The target is the N-terminal domain of a bacterial resolvase, an enzyme that cuts and rejoins DNA. The site takes in a helix end with the loop and strand that follow it, plus neighbouring loops and the start of the chain. Our binder is a nanobody, numbered sequentially along its chain.

Target sequence: MFRAGLYARVSTDDQQTMPLQIRALREYTVRRGWMIALQVKEIGSGASERQLREKLLEAARRREIDVVLVWRLDRWGRSVADLLATLQELEHLGVGFVSLTEALDL

Starting nanobody: QVQLVESGGGLVRPGGSLRLSCAASGSIASIDFLGWYRQAPGKQRELVARISSSGRTYYADSVKGRFTISRDNAKNAVYLQMNSLKPEDTAVYYCNARDFGEPPGEYWGQGTQVTVSS

Predicted complex (target, then binder):
């Protein structure tokens, strides 16, 4: 059974959509037969810092999760450079990365 | 579901080489992680080497510089080249696949014995 880390992020102007994002991530996890090991919710504007995302990266480094799940890539990465660096770290750790709305080849 | 079958194990003297093969019953091109694990008697199964779908590799410290993992997507095969073998490398070696696609799954081979002895 894979252990999933869920990451949800909405803008400060769009906070009421957080429950929809969380529901989609949790339903996807249940459908896949995964266990939810960690769920992180973050509220921020634009390219602002993703401080709480670090909790998921630390869980990956401690080998507490097998896969990270996000709604869209732009929920996870604040720039192309940031996205590439964090995805390469996850790949090095043997942790999967899944985006619900994009087909992703690492 | 994917079936994995290992081959290439055997008895070899210290300093020798072996090449393990893992044949998959289906396409491995989109499988997220392919790897080799080993288990010696009385010990827990440990990761030896892993290769991602993009070709990025990882090796346990105990085998770095001596072992090389590779994949051949056209042949649906994964290989472990083992050089400079030591008695400590004696174990059953298992092929593993982890796929986060649809459907997701983790698959194991039945294992192949590698024995390094004088």
């Amino acid at each position: 059974m894979f252990r999933a880390g869920l990451y949800a992020r909405v803008s400060t102007d769009d906070q009421q959509t957080m429950p929809l994002q969380i529901r989609a991530l949790r339903e996807y996890t249940v459908r896949r037969g995964w266990m939810i090991a960690l769920q992180v919710k973050e509220i921020g504007s634009g390219a602002s810092e993703r401080q709480l995302r670090e909790k998921l990266l630390e869980a990956a480094r401690r080998r507490e999760i097998d896969v990270v799940l996000v709604w869209r890539l732009d929920r996870w990465g604040r720039s192309v450079a940031d996205l590439l660096a964090t995805l390469q770290e996850l790949e090095h750790l043997g942790v999967g990365f899944v985006s619900l709305t994009e087909a992703l080849d690492l | 579901q994917v079936q994995l079958v290992e081959s290439g194990g055997g008895l070899v003297r210290p300093g020798g080489s072996l090449r393990l093969s893992c044949a998959a019953s289906g396409s491995i091109a989109s499988i997220d992680f392919l790897g080799w694990y080993r288990q010696a008697p009385g010990k827990q199964r440990e990761l030896v080497a892993r290769i991602s779908s993009s070709g990025r590799t990882y090796y346990a410290d105990s085998v770095k510089g001596r072992f090389t993992i590779s994949r051949d997507n056209a042949k649906n095969a994964v290989y472990l080249q083992m050089n400079s073998l030591k008695p400590e490398d004696t174990a059953v070696y298992y092929c593993n696949a982890r796929d986060f696609g649809e459907p997701p799954g983790e698959y194991w081979g039945q294992g192949t014995q590698v024995t390094v002895s004088s």

All structures and binding outcomes here are computed, and none has been measured. Each mutant is built on the template, the best design so far, and compared with it.

Say we engineer G105H into CDR3, where Gly105 only grazes the target's Phe2. Gain, loss, or no real change in binding?

Prediction: a large loss. The mutant has no reliable pose. Perhaps this loop needs glycine's flexibility, but so faint a contact explains little.

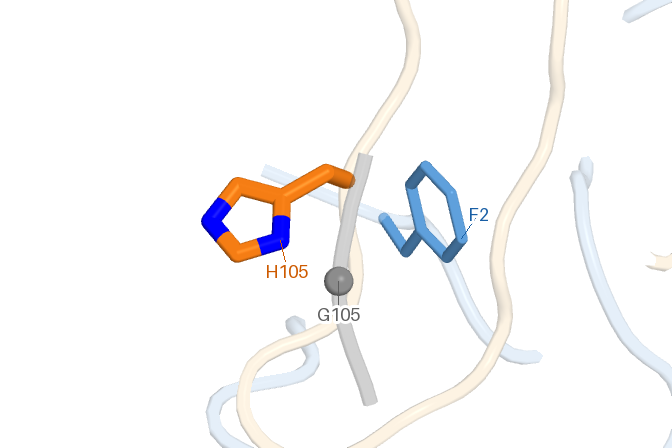
G105H near the target's Phe2, with the old side chain gray, the new one orange and target residues blue. The close-ups each come from a single predicted structure, whose polar contacts are dashed; only those that persist from model to model count as bonds in the text.

Is the F33P, S52G, G105I mutant an improvement? Phe33 in CDR1 rests on the target's Glu91, Gly94 and Val95, Ser52 in CDR2 hydrogen-bonds to Glu91, and Gly105 brushes Phe2.

Prediction: no, a big step backward. No convincing complex forms. An aromatic ring and a hydroxyl disappear together, so we cannot blame any one mutation.

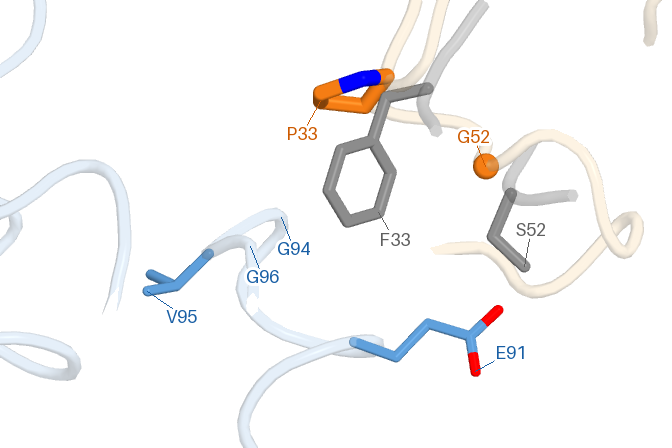
F33P and S52G with the target's Glu91, Gly94, Val95 and Gly96.

How does S52D alone alter recognition? Ser52 both touches and hydrogen-bonds to the target's Glu91.

Prediction: recognition worsens sharply. The model cannot place the binder with confidence. Aspartate replaces a hydrogen-bond donor with a negative charge, which probably repels the glutamate.

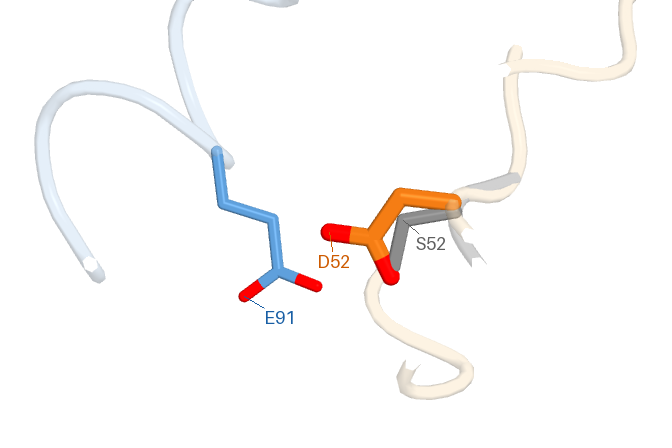
S52D, laid onto the template's pose, beside the target's Glu91.

Suppose we combine S54R, Y58R and E102S. In CDR2, Ser54 hydrogen-bonds to the target's Glu91 and Tyr58 leans on His92, while Glu102 in CDR3 forms a salt bridge with Arg32. Gain, loss, or neither?

Prediction: a large loss. The docking becomes uncertain. The binder turns more positive at a site that already carries arginines, which may hurt, but the three effects cannot be separated.

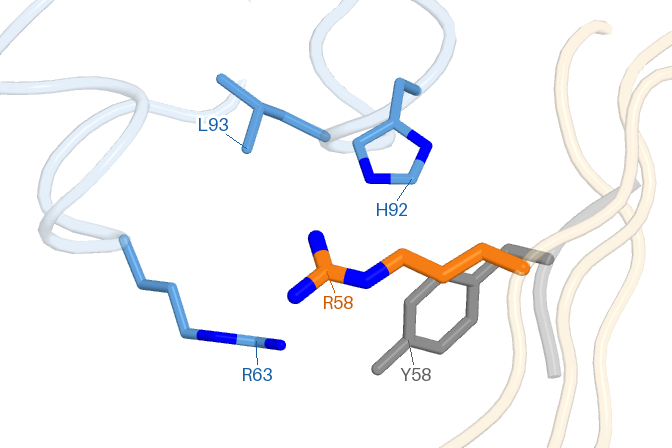
Y58R with the target's Arg63, His92 and Leu93.

Does R98S, F100W, P104L improve on the template? In CDR3, Arg98 pairs with the target's Asp66, bonds to the Gly94 backbone and touches Phe2. Phe100 nestles among Phe2, Trp34, Asp66, Val67 and Gly96, and Pro104 meets Phe2, Arg32 and Trp34.

Prediction: no, it falls far behind. No dependable pose remains. Removing a salt bridge while enlarging two packed side chains plausibly disrupts the loop's fit.

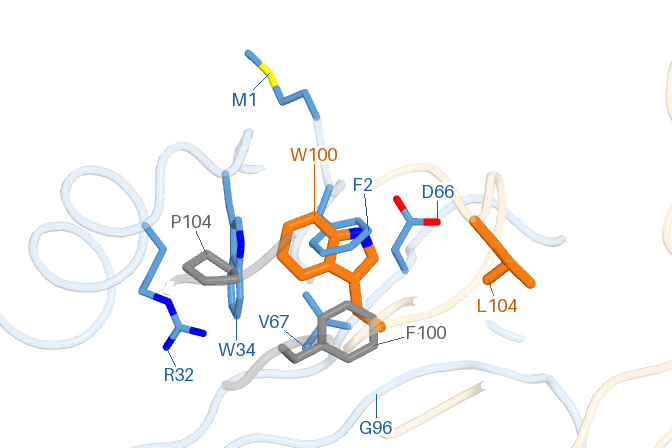
F100W and P104L, laid onto the template's pose, with target residues including Phe2, Trp34 and Val67.

What does S52N do to recognition, given that Ser52 donates a hydrogen bond to the target's Glu91?

Prediction: recognition worsens. Again there is no trustworthy pose. Asparagine is neutral and can donate a hydrogen bond too, so size or geometry seems to matter as well as charge.

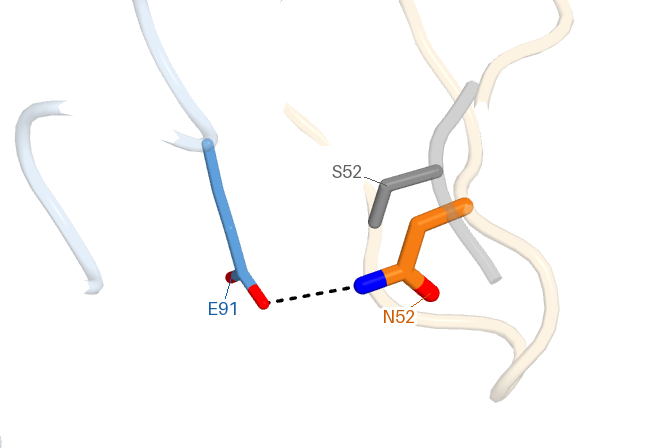
S52N beside the target's Glu91.

Say we introduce R50T into CDR2. Arg50 bonds to the backbone of the target's His92 and lies against Gly94, close to the like-charged Arg63. Gain, loss, or no real change?

Prediction: a large loss. The complex is no longer well defined. Threonine is probably too short to reach that backbone, a cost outweighing any relief from repulsion.

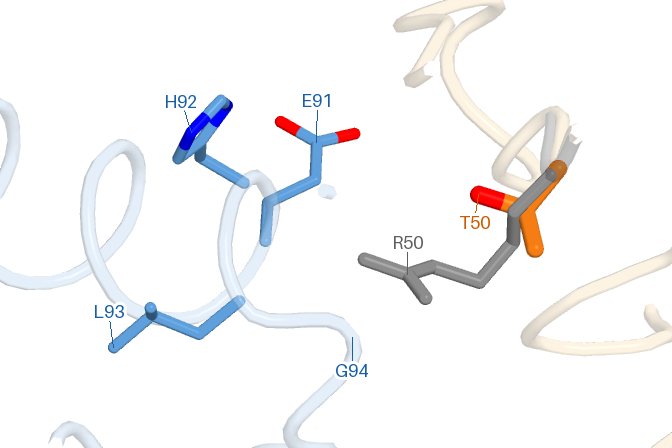
R50T, laid onto the template's pose, with the target's Glu91, His92, Leu93 and Gly94.

Is S52R an improvement? It puts a positive charge where Ser52 bonds to the target's Glu91.

Prediction: no, a long step backward. The binder finds no settled position. Opposite charges attract, but arginine is likely too long for a spot that serine fits.

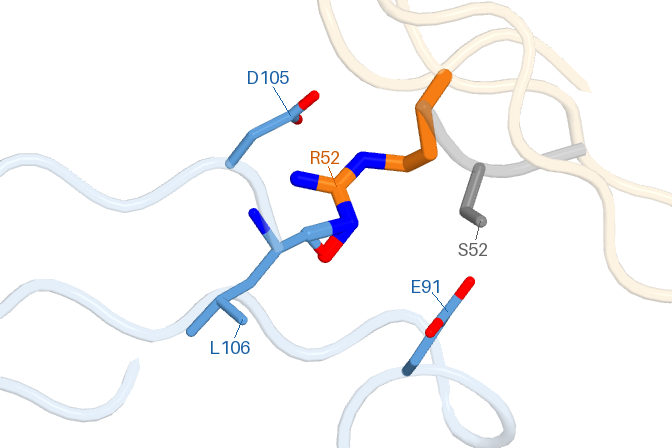
S52R with the target's Glu91, Asp105 and Leu106.

How does R56Y alter recognition? Arg56 in CDR2 lies against the target's Glu91 and forms a salt bridge with it.

Prediction: recognition improves. Tyr56 gives up the salt bridge but still touches Glu91, and it both packs against and hydrogen-bonds to His92. A broad ring may cover this helix surface better than a flexible charged chain. R56Y joins the template.

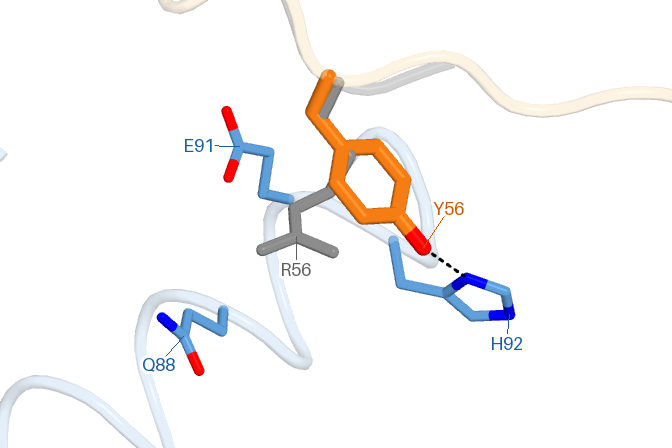
R56Y with the target's Gln88, Glu91 and His92.

Suppose we add D32N, P103N and G105H. The binder's Asp32 in CDR1 and Pro103 in CDR3 have no lasting target contact, and Gly105 skims the target's Phe2. Gain, loss, or neither?

Prediction: a gain. Asn32 stays out of contact, while Asn103 and His105 only graze the target's Arg32 and Phe2, respectively. The binder's Phe100 picks up Val98 but loses Trp34 and its backbone bond to Arg32, and Tyr58 stops packing on His92.

CDR3 may have resettled, though the contacts do not clearly explain the gain. G105H alone was heavily unfavorable earlier, so its surroundings seem to matter. All three mutations enter the template, with no individual credit.

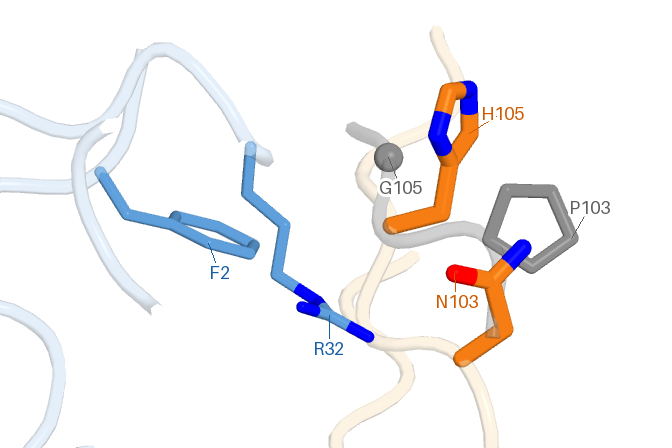
G105H and P103N with the target's Phe2 and Arg32.

Is S53I an improvement? Ser53 in CDR2 makes only glancing contact with the target's Glu91.

Prediction: no, it is on par. Ile53 is just as peripheral, so its extra bulk probably finds nothing to grip. The template keeps serine.

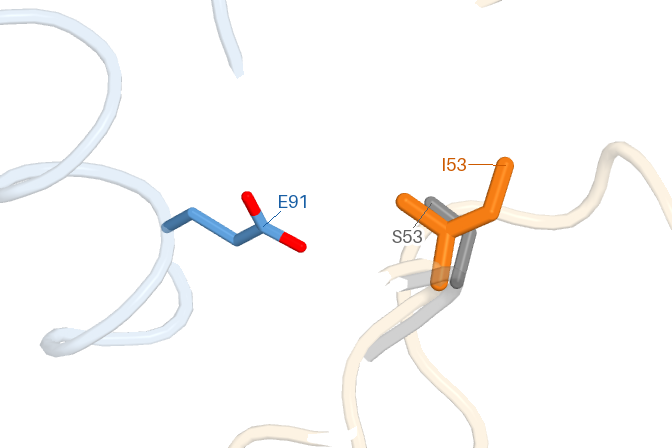
S53I near the target's Glu91.

How does S52H alter recognition in this template, where Ser52 still bonds to the target's Glu91?

Prediction: recognition worsens greatly. No credible pose emerges. Acidic, neutral, basic and now aromatic replacements have all lost ground, and all are larger than serine, which suggests tight space.

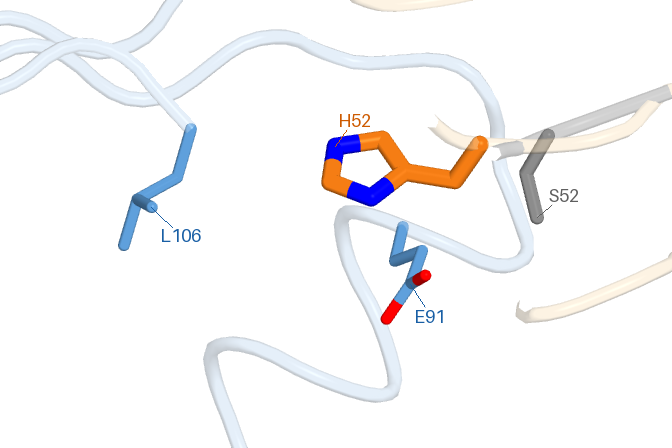
S52H with the target's Glu91 and Leu106.

Say we make the reversion Y56R, now that Tyr56 rests mainly on the target's His92. Gain, loss, or no real change?

Prediction: a large loss. Arg56 also lies against His92, but its old salt bridge with Glu91 does not return. The similar contacts leave the size of the drop unexplained, yet swaps in both directions favor tyrosine.

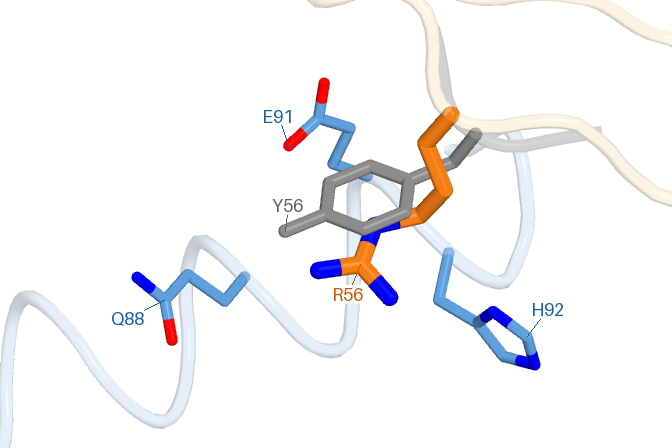
Y56R with the target's Gln88, Glu91 and His92.

Does F33D improve on the template? Phe33 covers the target's Glu91, Gly94 and Val95.

Prediction: no, it is far worse. The pose becomes unreliable. Aspartate removes a flat nonpolar surface and brings negative charge toward Glu91, and both changes probably hurt.

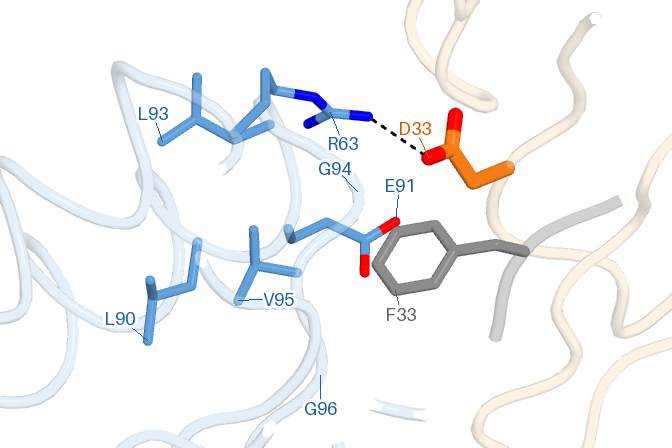
F33D with target residues including Glu91, Gly94 and Val95.

How do S53T, F100Y and P104K together alter recognition? Ser53 brushes the target's Glu91, Phe100 sits against Phe2, Val67, Gly96 and Val98, and Pro104 rests on Trp34.

Prediction: recognition worsens sharply. Thr53 and Lys104 make no lasting contact. Tyr100 trades Val98 for Trp34 and bonds to the Asp66 backbone, the backbones of Tyr100 and Gly101 bond to the target's Arg32, and His105 settles on Phe2 and Trp34.

New contacts, then, need not mean better predicted binding. Burying a hydroxyl or losing proline's rigidity could be the cost, but neither is isolated here.

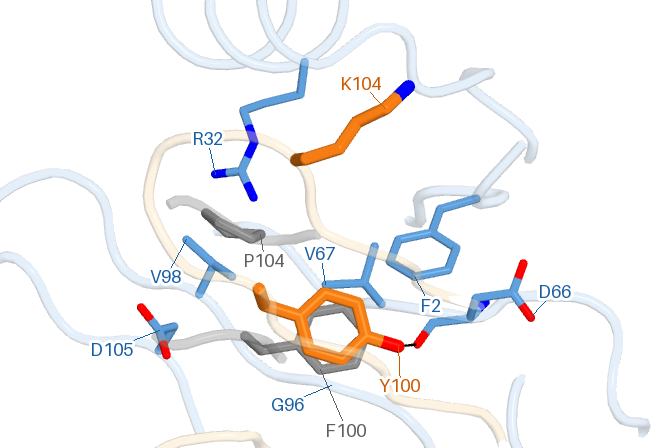
F100Y and P104K with target residues including Phe2, Arg32, Asp66 and Val98.

Suppose we make S54G, where Ser54 holds the target's Glu91 through both backbone and side chain. Gain, loss, or neither?

Prediction: a large loss. Gly54 keeps only the backbone bond. The missing hydroxyl is the likely cause, perhaps along with a floppier CDR2.

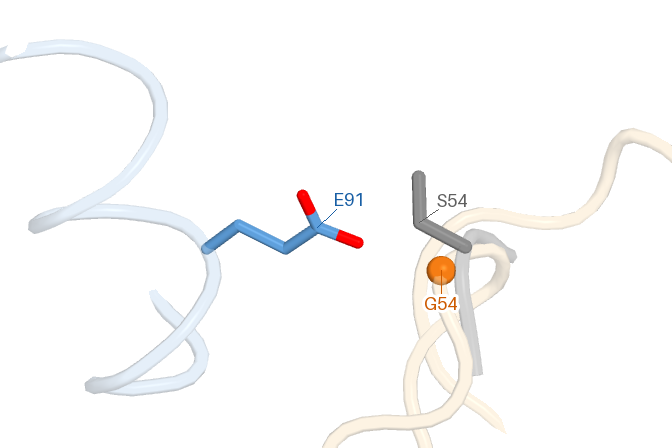
S54G beside the target's Glu91.

Is F100W on its own an improvement? Phe100 fits among the target's Phe2, Val67, Gly96 and Val98.

Prediction: no, a big step backward. The model cannot dock this mutant convincingly. Tryptophan's double ring is probably too large for this nonpolar pocket.

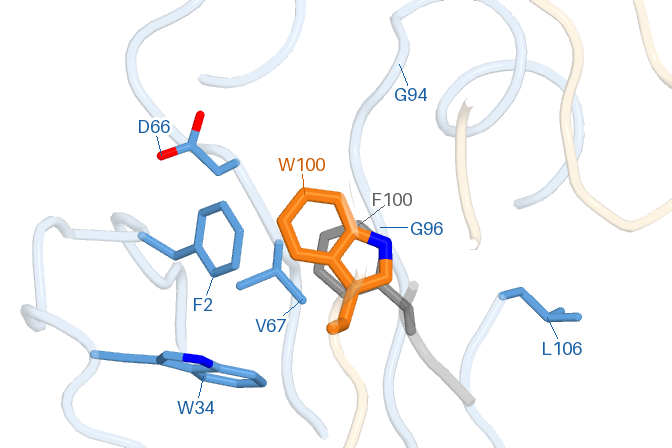
F100W with target residues including Phe2, Trp34, Val67 and Gly96.

The best design overall carries D32N, R56Y, P103N and G105H. It is predicted to bind far better than the start, with a confidently modelled interface.

Final nanobody: QVQLVESGGGLVRPGGSLRLSCAASGSIASINFLGWYRQAPGKQRELVARISSSGYTYYADSVKGRFTISRDNAKNAVYLQMNSLKPEDTAVYYCNARDFGENPHEYWGQGTQVTVSS

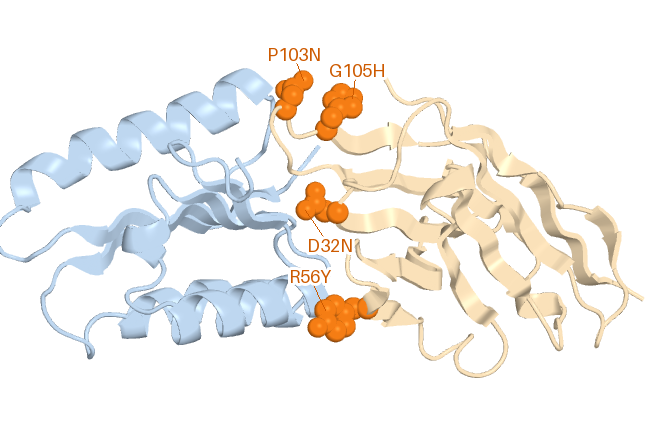
The final complex, with the target pale blue, the binder pale orange and the side chains that differ from the start as orange spheres.

So what does this target want? Around its Glu91, the predictions favor small hydroxyl donors at binder positions 52 and 54, and the nonpolar ring of Phe33 reaching across to Gly94 and Val95. They favor tyrosine at 56 against the target's His92, and a long donor, Arg50, for the backbone of His92 and Leu93. Position 53 tolerates serine or isoleucine.

In CDR3, they favor phenylalanine at 100 for the target's pocket of Phe2, Val67, Gly96 and Val98. The best model also pairs the binder's Arg98 with Asp66, rests Pro104 on Trp34 and Glu106 on Phe2, and bonds Tyr58 in CDR2 to Arg63, though none of these was tested alone. The binder's Asn32, Asn103 and His105 are supported only as a set.

The predictions argue against acids facing the target's Glu91, anything larger than serine at binder position 52, a short side chain at 50, glycine at 54, arginine at 56 and tryptophan at 100.